# Designing an antibody Fv against a helix-turn-helix protein

The target is a helix-turn-helix protein from Saccharopolyspora spinosa: MPSDAQPTKMAGMEILGVKPRDVVEFVTLMRRLKQESQLTYRQLEERAAARGEILARSTLADVLGGKRLPRPELLTAFVHACGRGSEATAWLDALDVIARREALEHGLGKADSTG

The starting Fv, numbered sequentially along its heavy (H:) and light (L:) chains: VH: EVQLQQSGAELVKPGASVKLSCTASGFTFSDSYMHWVKQRPEQGLEWIGRILVFDGNIKYDPKFQGKATITADTSSNTAYLQLSSLTSEDTAVYYCARDFSFDYWGQGTTLTVSS VL: DIVLTQSQKFMSTSVGDRVSVTCKASQNVQDFLAWYQQKPGQSPKALIYSARFRFSGVPDRFTGSGSGTDFTLTISNVQSEDLAEYFCQQENKLPYTFGGGTKLEIK

The two are predicted to dock like this:
Amino acid sequence: MPSDAQPTKMAGMEILGVKPRDVVEFVTLMRRLKQESQLTYRQLEERAAARGEILARSTLADVLGGKRLPRPELLTAFVHACGRGSEATAWLDALDVIARREALEHGLGKADSTG
Amino acid sequence: EVQLQQSGAELVKPGASVKLSCTASGFTFSDSYMHWVKQRPEQGLEWIGRILVFDGNIKYDPKFQGKATITADTSSNTAYLQLSSLTSEDTAVYYCARDFSFDYWGQGTTLTVSS
Amino acid sequence: DIVLTQSQKFMSTSVGDRVSVTCKASQNVQDFLAWYQQKPGQSPKALIYSARFRFSGVPDRFTGSGSGTDFTLTISNVQSEDLAEYFCQQENKLPYTFGGGTKLEIK
Repeated sequence: MPSDAQPTKMAGMEILGVKPRDVVEFVTLMRRLKQESQLTYRQLEERAAARGEILARSTLADVLGGKRLPRPELLTAFVHACGRGSEATAWLDALDVIARREALEHGLGKADSTG
Repeated sequence: EVQLQQSGAELVKPGASVKLSCTASGFTFSDSYMHWVKQRPEQGLEWIGRILVFDGNIKYDPKFQGKATITADTSSNTAYLQLSSLTSEDTAVYYCARDFSFDYWGQGTTLTVSS
Repeated sequence: DIVLTQSQKFMSTSVGDRVSVTCKASQNVQDFLAWYQQKPGQSPKALIYSARFRFSGVPDRFTGSGSGTDFTLTISNVQSEDLAEYFCQQENKLPYTFGGGTKLEIK
């Protein structure tokens, strides 16, 4: 029933003051985070590497340039590199909700194959 | 709920300094970007600068370099704006705002610089 | 600095109407453009981010559009509580800058 009508987790999972509803909005929030950080793709990759994480510049550019969801590992590395590590769980929860909705809407598990 | 509570109105003499405060609640302050904005009726809104609280990285509008000093204290969840060598041009309402696209704003602090 | 021009300083409308507030940037700001509402005696309140997306709690009657240099905030079915000043703001390049504002009056 009914509790599926309340993605309360999504409603309570505001990231940067918003609750993203679809892939385009989610990727837009990632672009906003990168823009506000004022870090280049190279700087982000270097910061990730300093933490032992992989954030390949070309992969990140593809995600931010396209209207598709990142893989969880890429998202985590990105959020950390932007200095928002304590929010990583909220970003991942939002990603999961949107990925599930996209899979239901299109009948595909696309989110895990892109990145 | 997100709140940004600003310090009370200030009446100061030219040449003095003042330190305005903005205390945050309802979100993880250490992961936020805190901005300061000046508003005057005829000059509109002017971005002063921002601090990335997690690492203390600060950017200023060049027009406010030397005039404004932005700091943050994570133990008290408070951002500060210090204005030095005050003149009548510093008379304004000063707002703090959270993150990019300024999703939440404080109530404003009126600063009056008068002989 | 990127200059944002809101050519309409004042606009007058009636409850139920549709009104459009424009903002023109001196340089390409991509979609890094936000809209704010400031009611008399209050601080600004965020409405739109990235040119077209609403912040949580913002009514559907507020819609944003445009990219690059030409942007529009449209208020459909205007309500009496929409009496306010509306500002655009760009986040494409430091320093961040604001439009001069458009005051909306309800007749």

Every structure and change in binding here is computed, not measured.

Trial 1. The mutation is L to K at position H:52, a CDR-H2 site with no steady target contact. The variant's engagement with the target likely intensifies, and it becomes the working design. H:K52 packs against target S37 and hydrogen-bonds to its backbone, probably because lysine offers reach and a donor that leucine lacks.

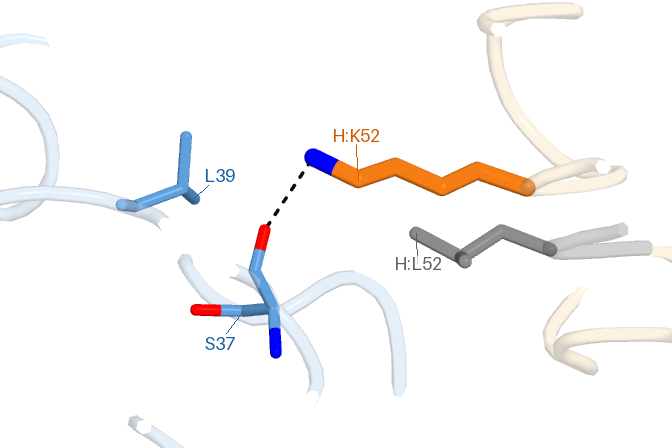
The L to K mutation at H:52 near target S37 and L39, with the old side chain gray, the new one orange and target residues blue. Only one of the repeated predictions is pictured each time, with dashes for its possible hydrogen bonds; a bond that most other predictions lack is treated as absent in the text.

Trial 2. This trial combines D to T at H:99, F to H at L:32 and S to L at L:56. H:D99 salt-bridges target R84 but sits near the like-charged E36, L:F32 rests on Q35, and L:S56 hydrogen-bonds to E14 and G17. Swapping these in is expected to leave a far weaker binder. No reliable pose emerges, so the cause is unclear.

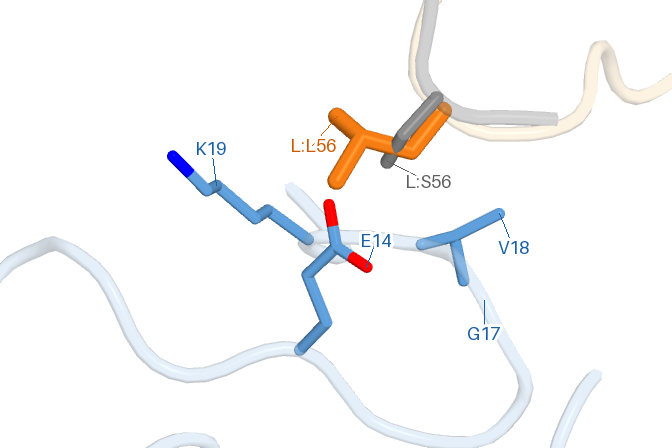
S to L at L:56, overlaid on the earlier pose near target E14, G17, V18 and K19.

Trial 3. Next come F to L at H:54, D to E at H:99 and Y to L at L:49. H:F54 lies against target G83, H:D99 pairs with R84, and the framework residue L:Y49 packs on V18, L29 and R32 while hydrogen-bonding to E25. Predicted affinity drops sharply, and the model cannot place the binder with confidence. Losing the aromatic rings may matter, as may lengthening the acid.

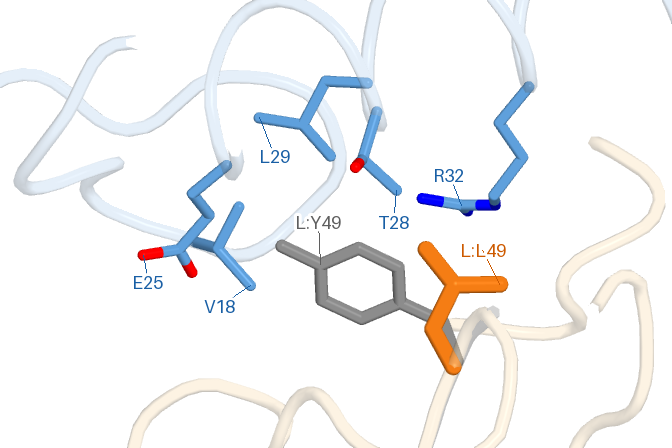
Y to L at L:49, overlaid on the earlier pose near target V18, E25, T28, L29 and R32.

Trial 4. A lone mutation, Y to R at L:49, replaces that same tyrosine between target V18, E25, L29 and R32. The prediction places it far below the working design, without a dependable pose. Arginine could in principle pair with E25, but it brings positive charge near R32 and, like leucine, lacks the ring that seems to suit this partly hydrophobic patch.

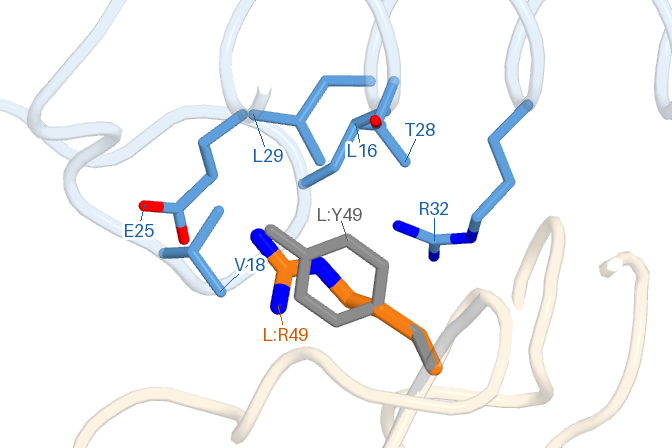
Y to R at L:49, overlaid on the earlier pose near target V18, E25, L29 and R32.

Trial 5. CDR-H3 takes D to S at H:99, F to L at H:100 and S to G at H:101. In the working design, H:D99 lies by target R84 and E36, H:F100 only grazes E36, and H:S101 hydrogen-bonds to R32. Engagement likely strengthens, and all three mutations carry forward. H:S99 hydrogen-bonds to E36 and, through its backbone, to R84. H:L100 packs against R32, L33 and E36, with a backbone bond to R32, while the H:G101 backbone bonds to E36. Less charge repulsion and a better-seated loop are plausible reasons, though no mutation can be credited alone.

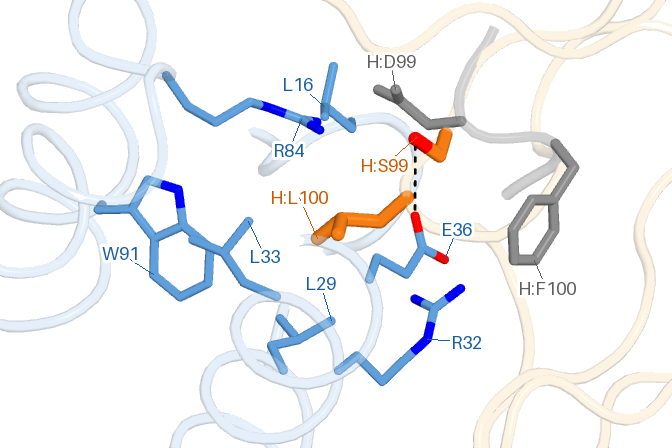
F to L at H:100 and D to S at H:99 near target R32, L33, E36 and R84, with the old binder overlaid on the new pose.

Trial 6. The mutations are F to G at H:54, F to R at L:53 and Y to H at L:96. H:F54 covers target G83, L:F53 packs against E25 and T28, and L:Y96 brushes E36 and Q38. The swap is predicted to weaken binding greatly. With no trustworthy pose, the loss of aromatic packing is only a guess at why.

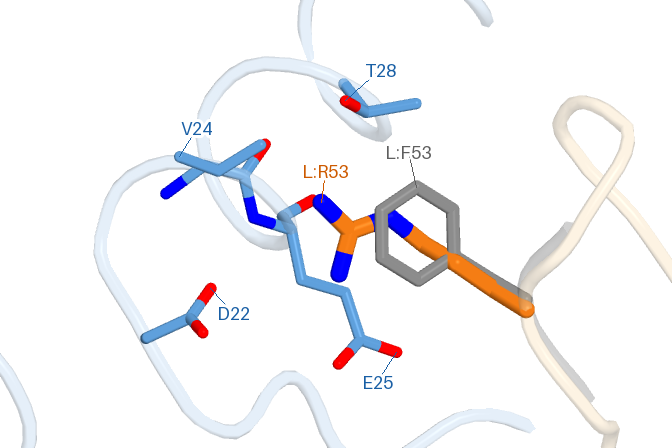
F to R at L:53, overlaid on the earlier pose near target D22, V24, E25 and T28.

Trial 7. Here the mutations are Y to R at H:33, L to W at H:100 and F to V at L:53. H:Y33 packs on target E36, S37 and R84 and hydrogen-bonds to the C82 backbone. H:L100 sits against R32, L33 and E36, and L:F53 against E25 and T28. Predicted affinity falls steeply, and the pose is uncertain. Arginine might repel R84, and tryptophan might crowd the leucine's site.

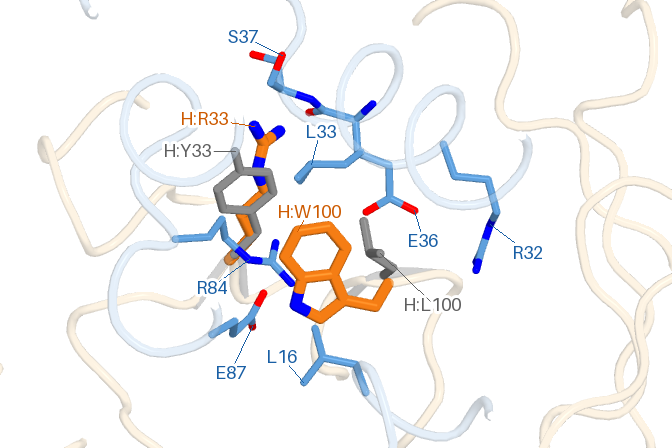
L to W at H:100 and Y to R at H:33, overlaid on the earlier pose near target R32, L33, E36, S37 and R84.

Trial 8. E to D at L:91 shortens a CDR-L3 acid that salt-bridges target R32 and lies near E36. The model puts it below the working design. L:D91 keeps the bridge and makes a backbone hydrogen bond to Q35, but H:K52 stops packing on S37 and H:L100 loses its backbone bond to R32. Reaching R32 with a shorter side chain may shift the rest of the interface.

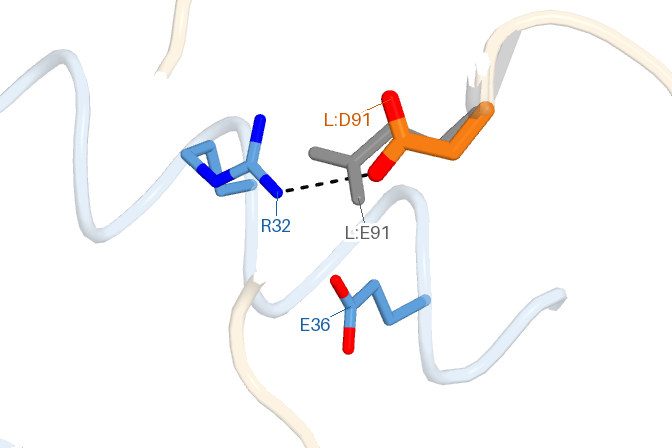
E to D at L:91 beside target R32 and E36.

Trial 9. This variant carries D to G at H:103, F to L at L:32 and F to V at L:55. H:D103 skims target L16 and G17, L:F32 packs on Q35, and L:F55 on V18. Engagement likely fades a great deal. L:L32 still meets Q35, but L:V55 hardly reaches V18 and H:G103 has no steady contact. H:F102 gains packing on L16, L29 and R32, while H:S99, H:L100 and H:G101 each lose a contact, suggesting that CDR-H3 settles less favorably.

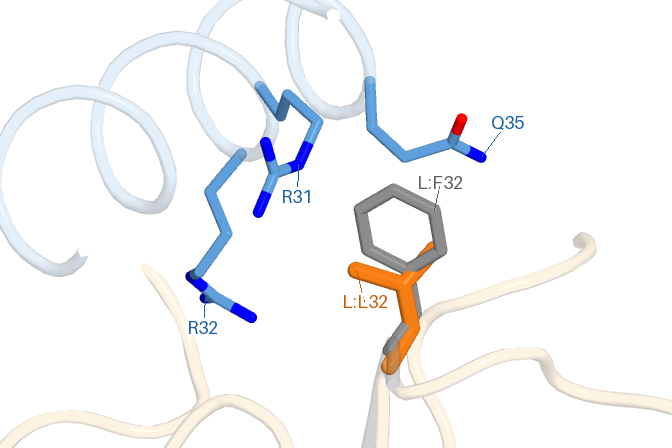
F to L at L:32 beside target R31, R32 and Q35.

Trial 10. D to E at H:31 lengthens a CDR-H1 residue that packs on target R84 and S86 and hydrogen-bonds to G85 and S86. The swap is expected to leave an about equally good binder, and the aspartate stays. H:E31 keeps those bonds and adds packing on G83 and G85, so this loop seems to accept either acid.

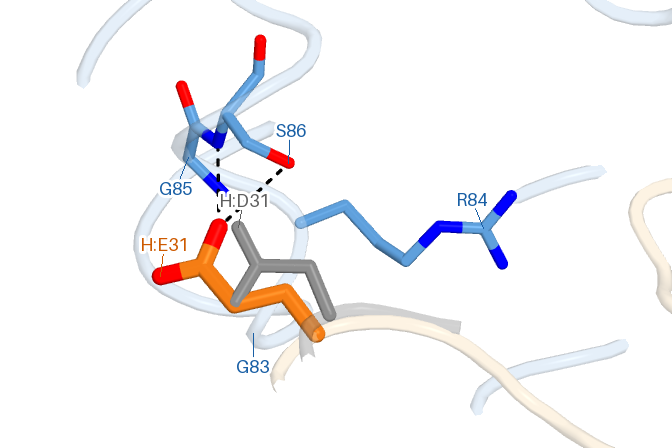
D to E at H:31 beside target G83, R84, G85 and S86.

Trial 11. The mutations are D to Y at H:31, S to E at H:99 and N to H at L:92. H:D31 hydrogen-bonds to target G85 and S86, H:S99 to E36 and R84, and the L:N92 backbone to Q35. Predicted affinity goes far down. The binder adopts a different pose, with H:Y31 on target P72, L92 and D96, H:E99 bonded to T89, and L:H92 grazing A50 and R51. Extra bulk at H:31 or an acid near E36 may disfavor the original site.

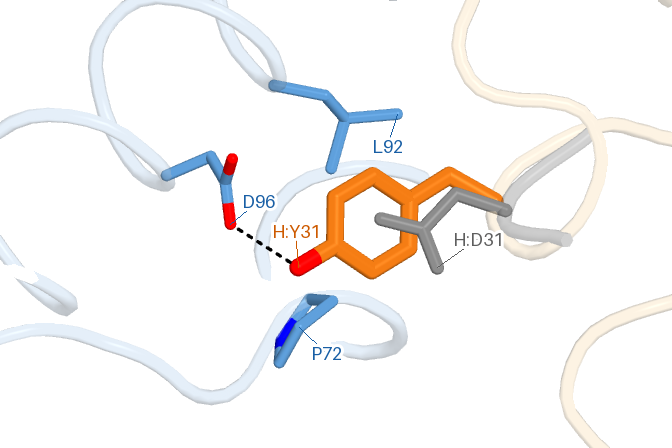
D to Y at H:31 near target P72, L92 and D96, with the old binder overlaid on the new pose.

Trial 12. D to P at H:103 replaces the CDR-H3 aspartate that lightly touches target L16 and G17. The prediction places it above the working design, which it replaces. H:P103 packs on both residues, H:Y104 gains packing on L16, and H:R98 salt-bridges E87, although it also nears R84 and H:L100 loses its backbone bond to R32. Proline's nonpolar ring probably suits L16 better than an acid, and may steady the loop in a way glycine cannot.

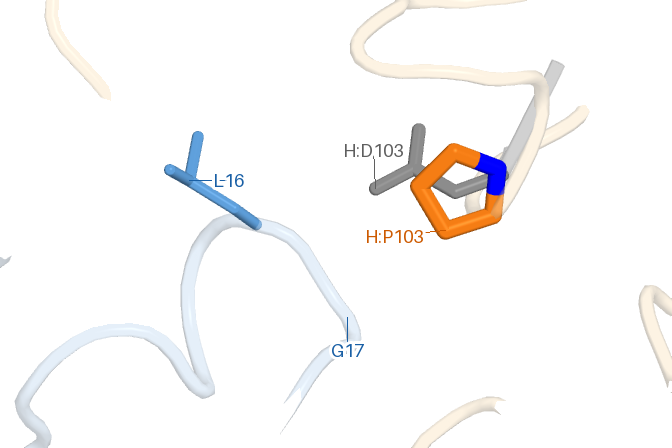
D to P at H:103 beside target L16 and G17.

Trial 13. This trial brings R to G at H:98, Y to G at H:104 and D to F at L:31. H:R98 pairs with target E87 and bonds to the I15 backbone. H:Y104 packs along I15, L16 and G17 and bonds to the E14 backbone, while L:D31 salt-bridges R31. Engagement likely weakens markedly. None of the new residues holds a steady contact, and H:S99, H:L100 and H:G101 lose contacts too, though H:F102 picks up L16 and G17. Lost charge pairs and a looser loop could both contribute.

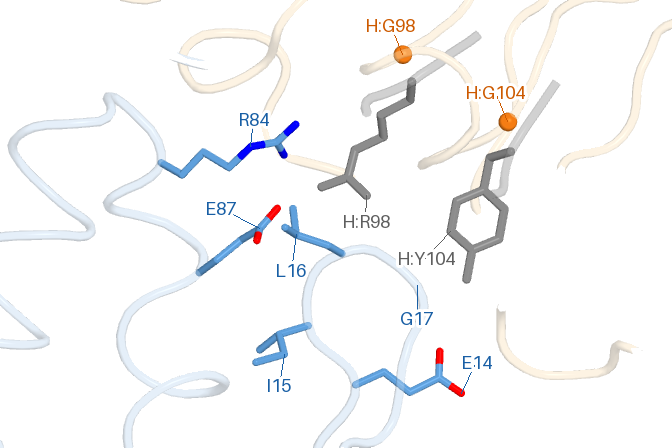
Y to G at H:104 and R to G at H:98 near target E14, I15, L16, G17, R84 and E87.

Trial 14. The mutations are Y to K at H:33, L to I at H:100 and Q to R at L:30. H:Y33 touches target E36, S37, C82 and R84, H:L100 nestles among R32, L33, E36 and W91, and L:Q30 has no steady contact. Swapping them in is expected to leave a much weaker binder, with no convincing pose. As in trial 7, a positive charge near R84 or a reshaped H:100 may be responsible.

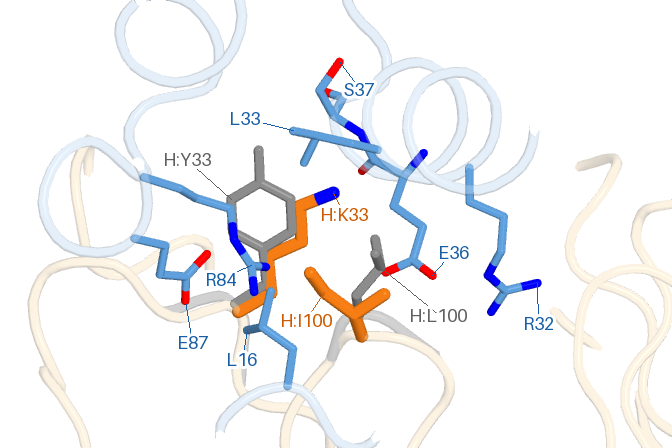
L to I at H:100 and Y to K at H:33, overlaid on the earlier pose near target R32, L33, E36, S37 and R84.

Trial 15. The light chain takes F to L at L:32, S to T at L:50 and Y to F at L:96. L:F32 packs on target R32 and Q35, L:S50 brushes T28 and R32, and L:Y96 brushes E36 and Q38. Predicted affinity drops a long way, and no pose is well supported. The contacts do not explain why such conservative changes cost so much.

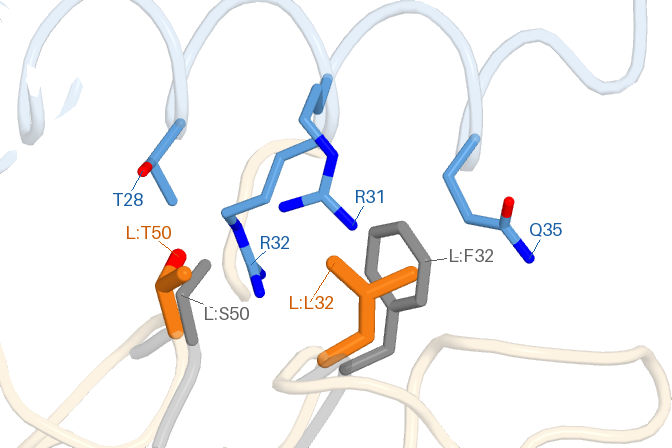
F to L at L:32 and S to T at L:50, overlaid on the earlier pose near target T28, R31, R32 and Q35.

The best design overall comes from trial 12 and carries H:K52, H:S99, H:L100, H:G101 and H:P103. It is predicted to bind far better than the start, with a confidently modelled interface.

Its sequence is: VH: EVQLQQSGAELVKPGASVKLSCTASGFTFSDSYMHWVKQRPEQGLEWIGRIKVFDGNIKYDPKFQGKATITADTSSNTAYLQLSSLTSEDTAVYYCARSLGFPYWGQGTTLTVSS VL: DIVLTQSQKFMSTSVGDRVSVTCKASQNVQDFLAWYQQKPGQSPKALIYSARFRFSGVPDRFTGSGSGTDFTLTISNVQSEDLAEYFCQQENKLPYTFGGGTKLEIK

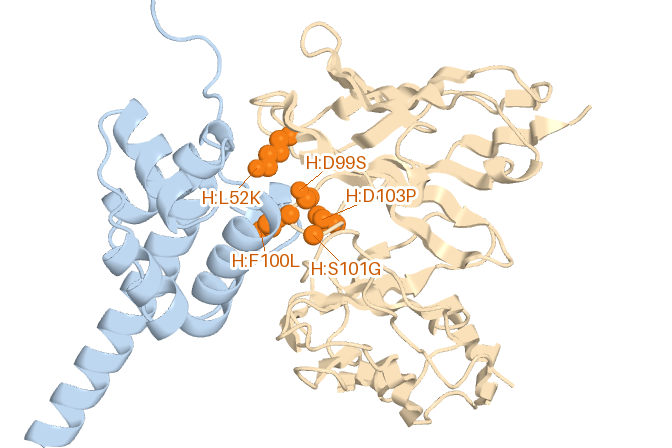
The final complex, with the target pale blue, the binder pale orange and side chains that differ from the start as orange spheres.

The predictions favor a binder that grips the target helix around R32, L33 and E36, with support near L16 and R84. In CDR-H3, they favor a small neutral hydrogen-bonding residue at H:99, leucine at H:100 and glycine at H:101, which were tested as a set. Single mutations support proline at H:103 against target L16, lysine at H:52 reaching the S37 backbone, tyrosine at L:49 by V18 and E25, and glutamate at L:91 facing R32. Either acid serves at H:31.

The favored design also keeps salt bridges from H:R98 to target E87, H:D55 to R47 and L:D31 to R31, along with aromatic rings at H:33, H:54, H:104, L:32, L:53 and L:55. The predictions argue against arginine at L:49 and the shorter acid at L:91. Less certainly, since these changes came in groups, they argue against removing those rings, placing an acid at H:99 or adding positive charge at H:33.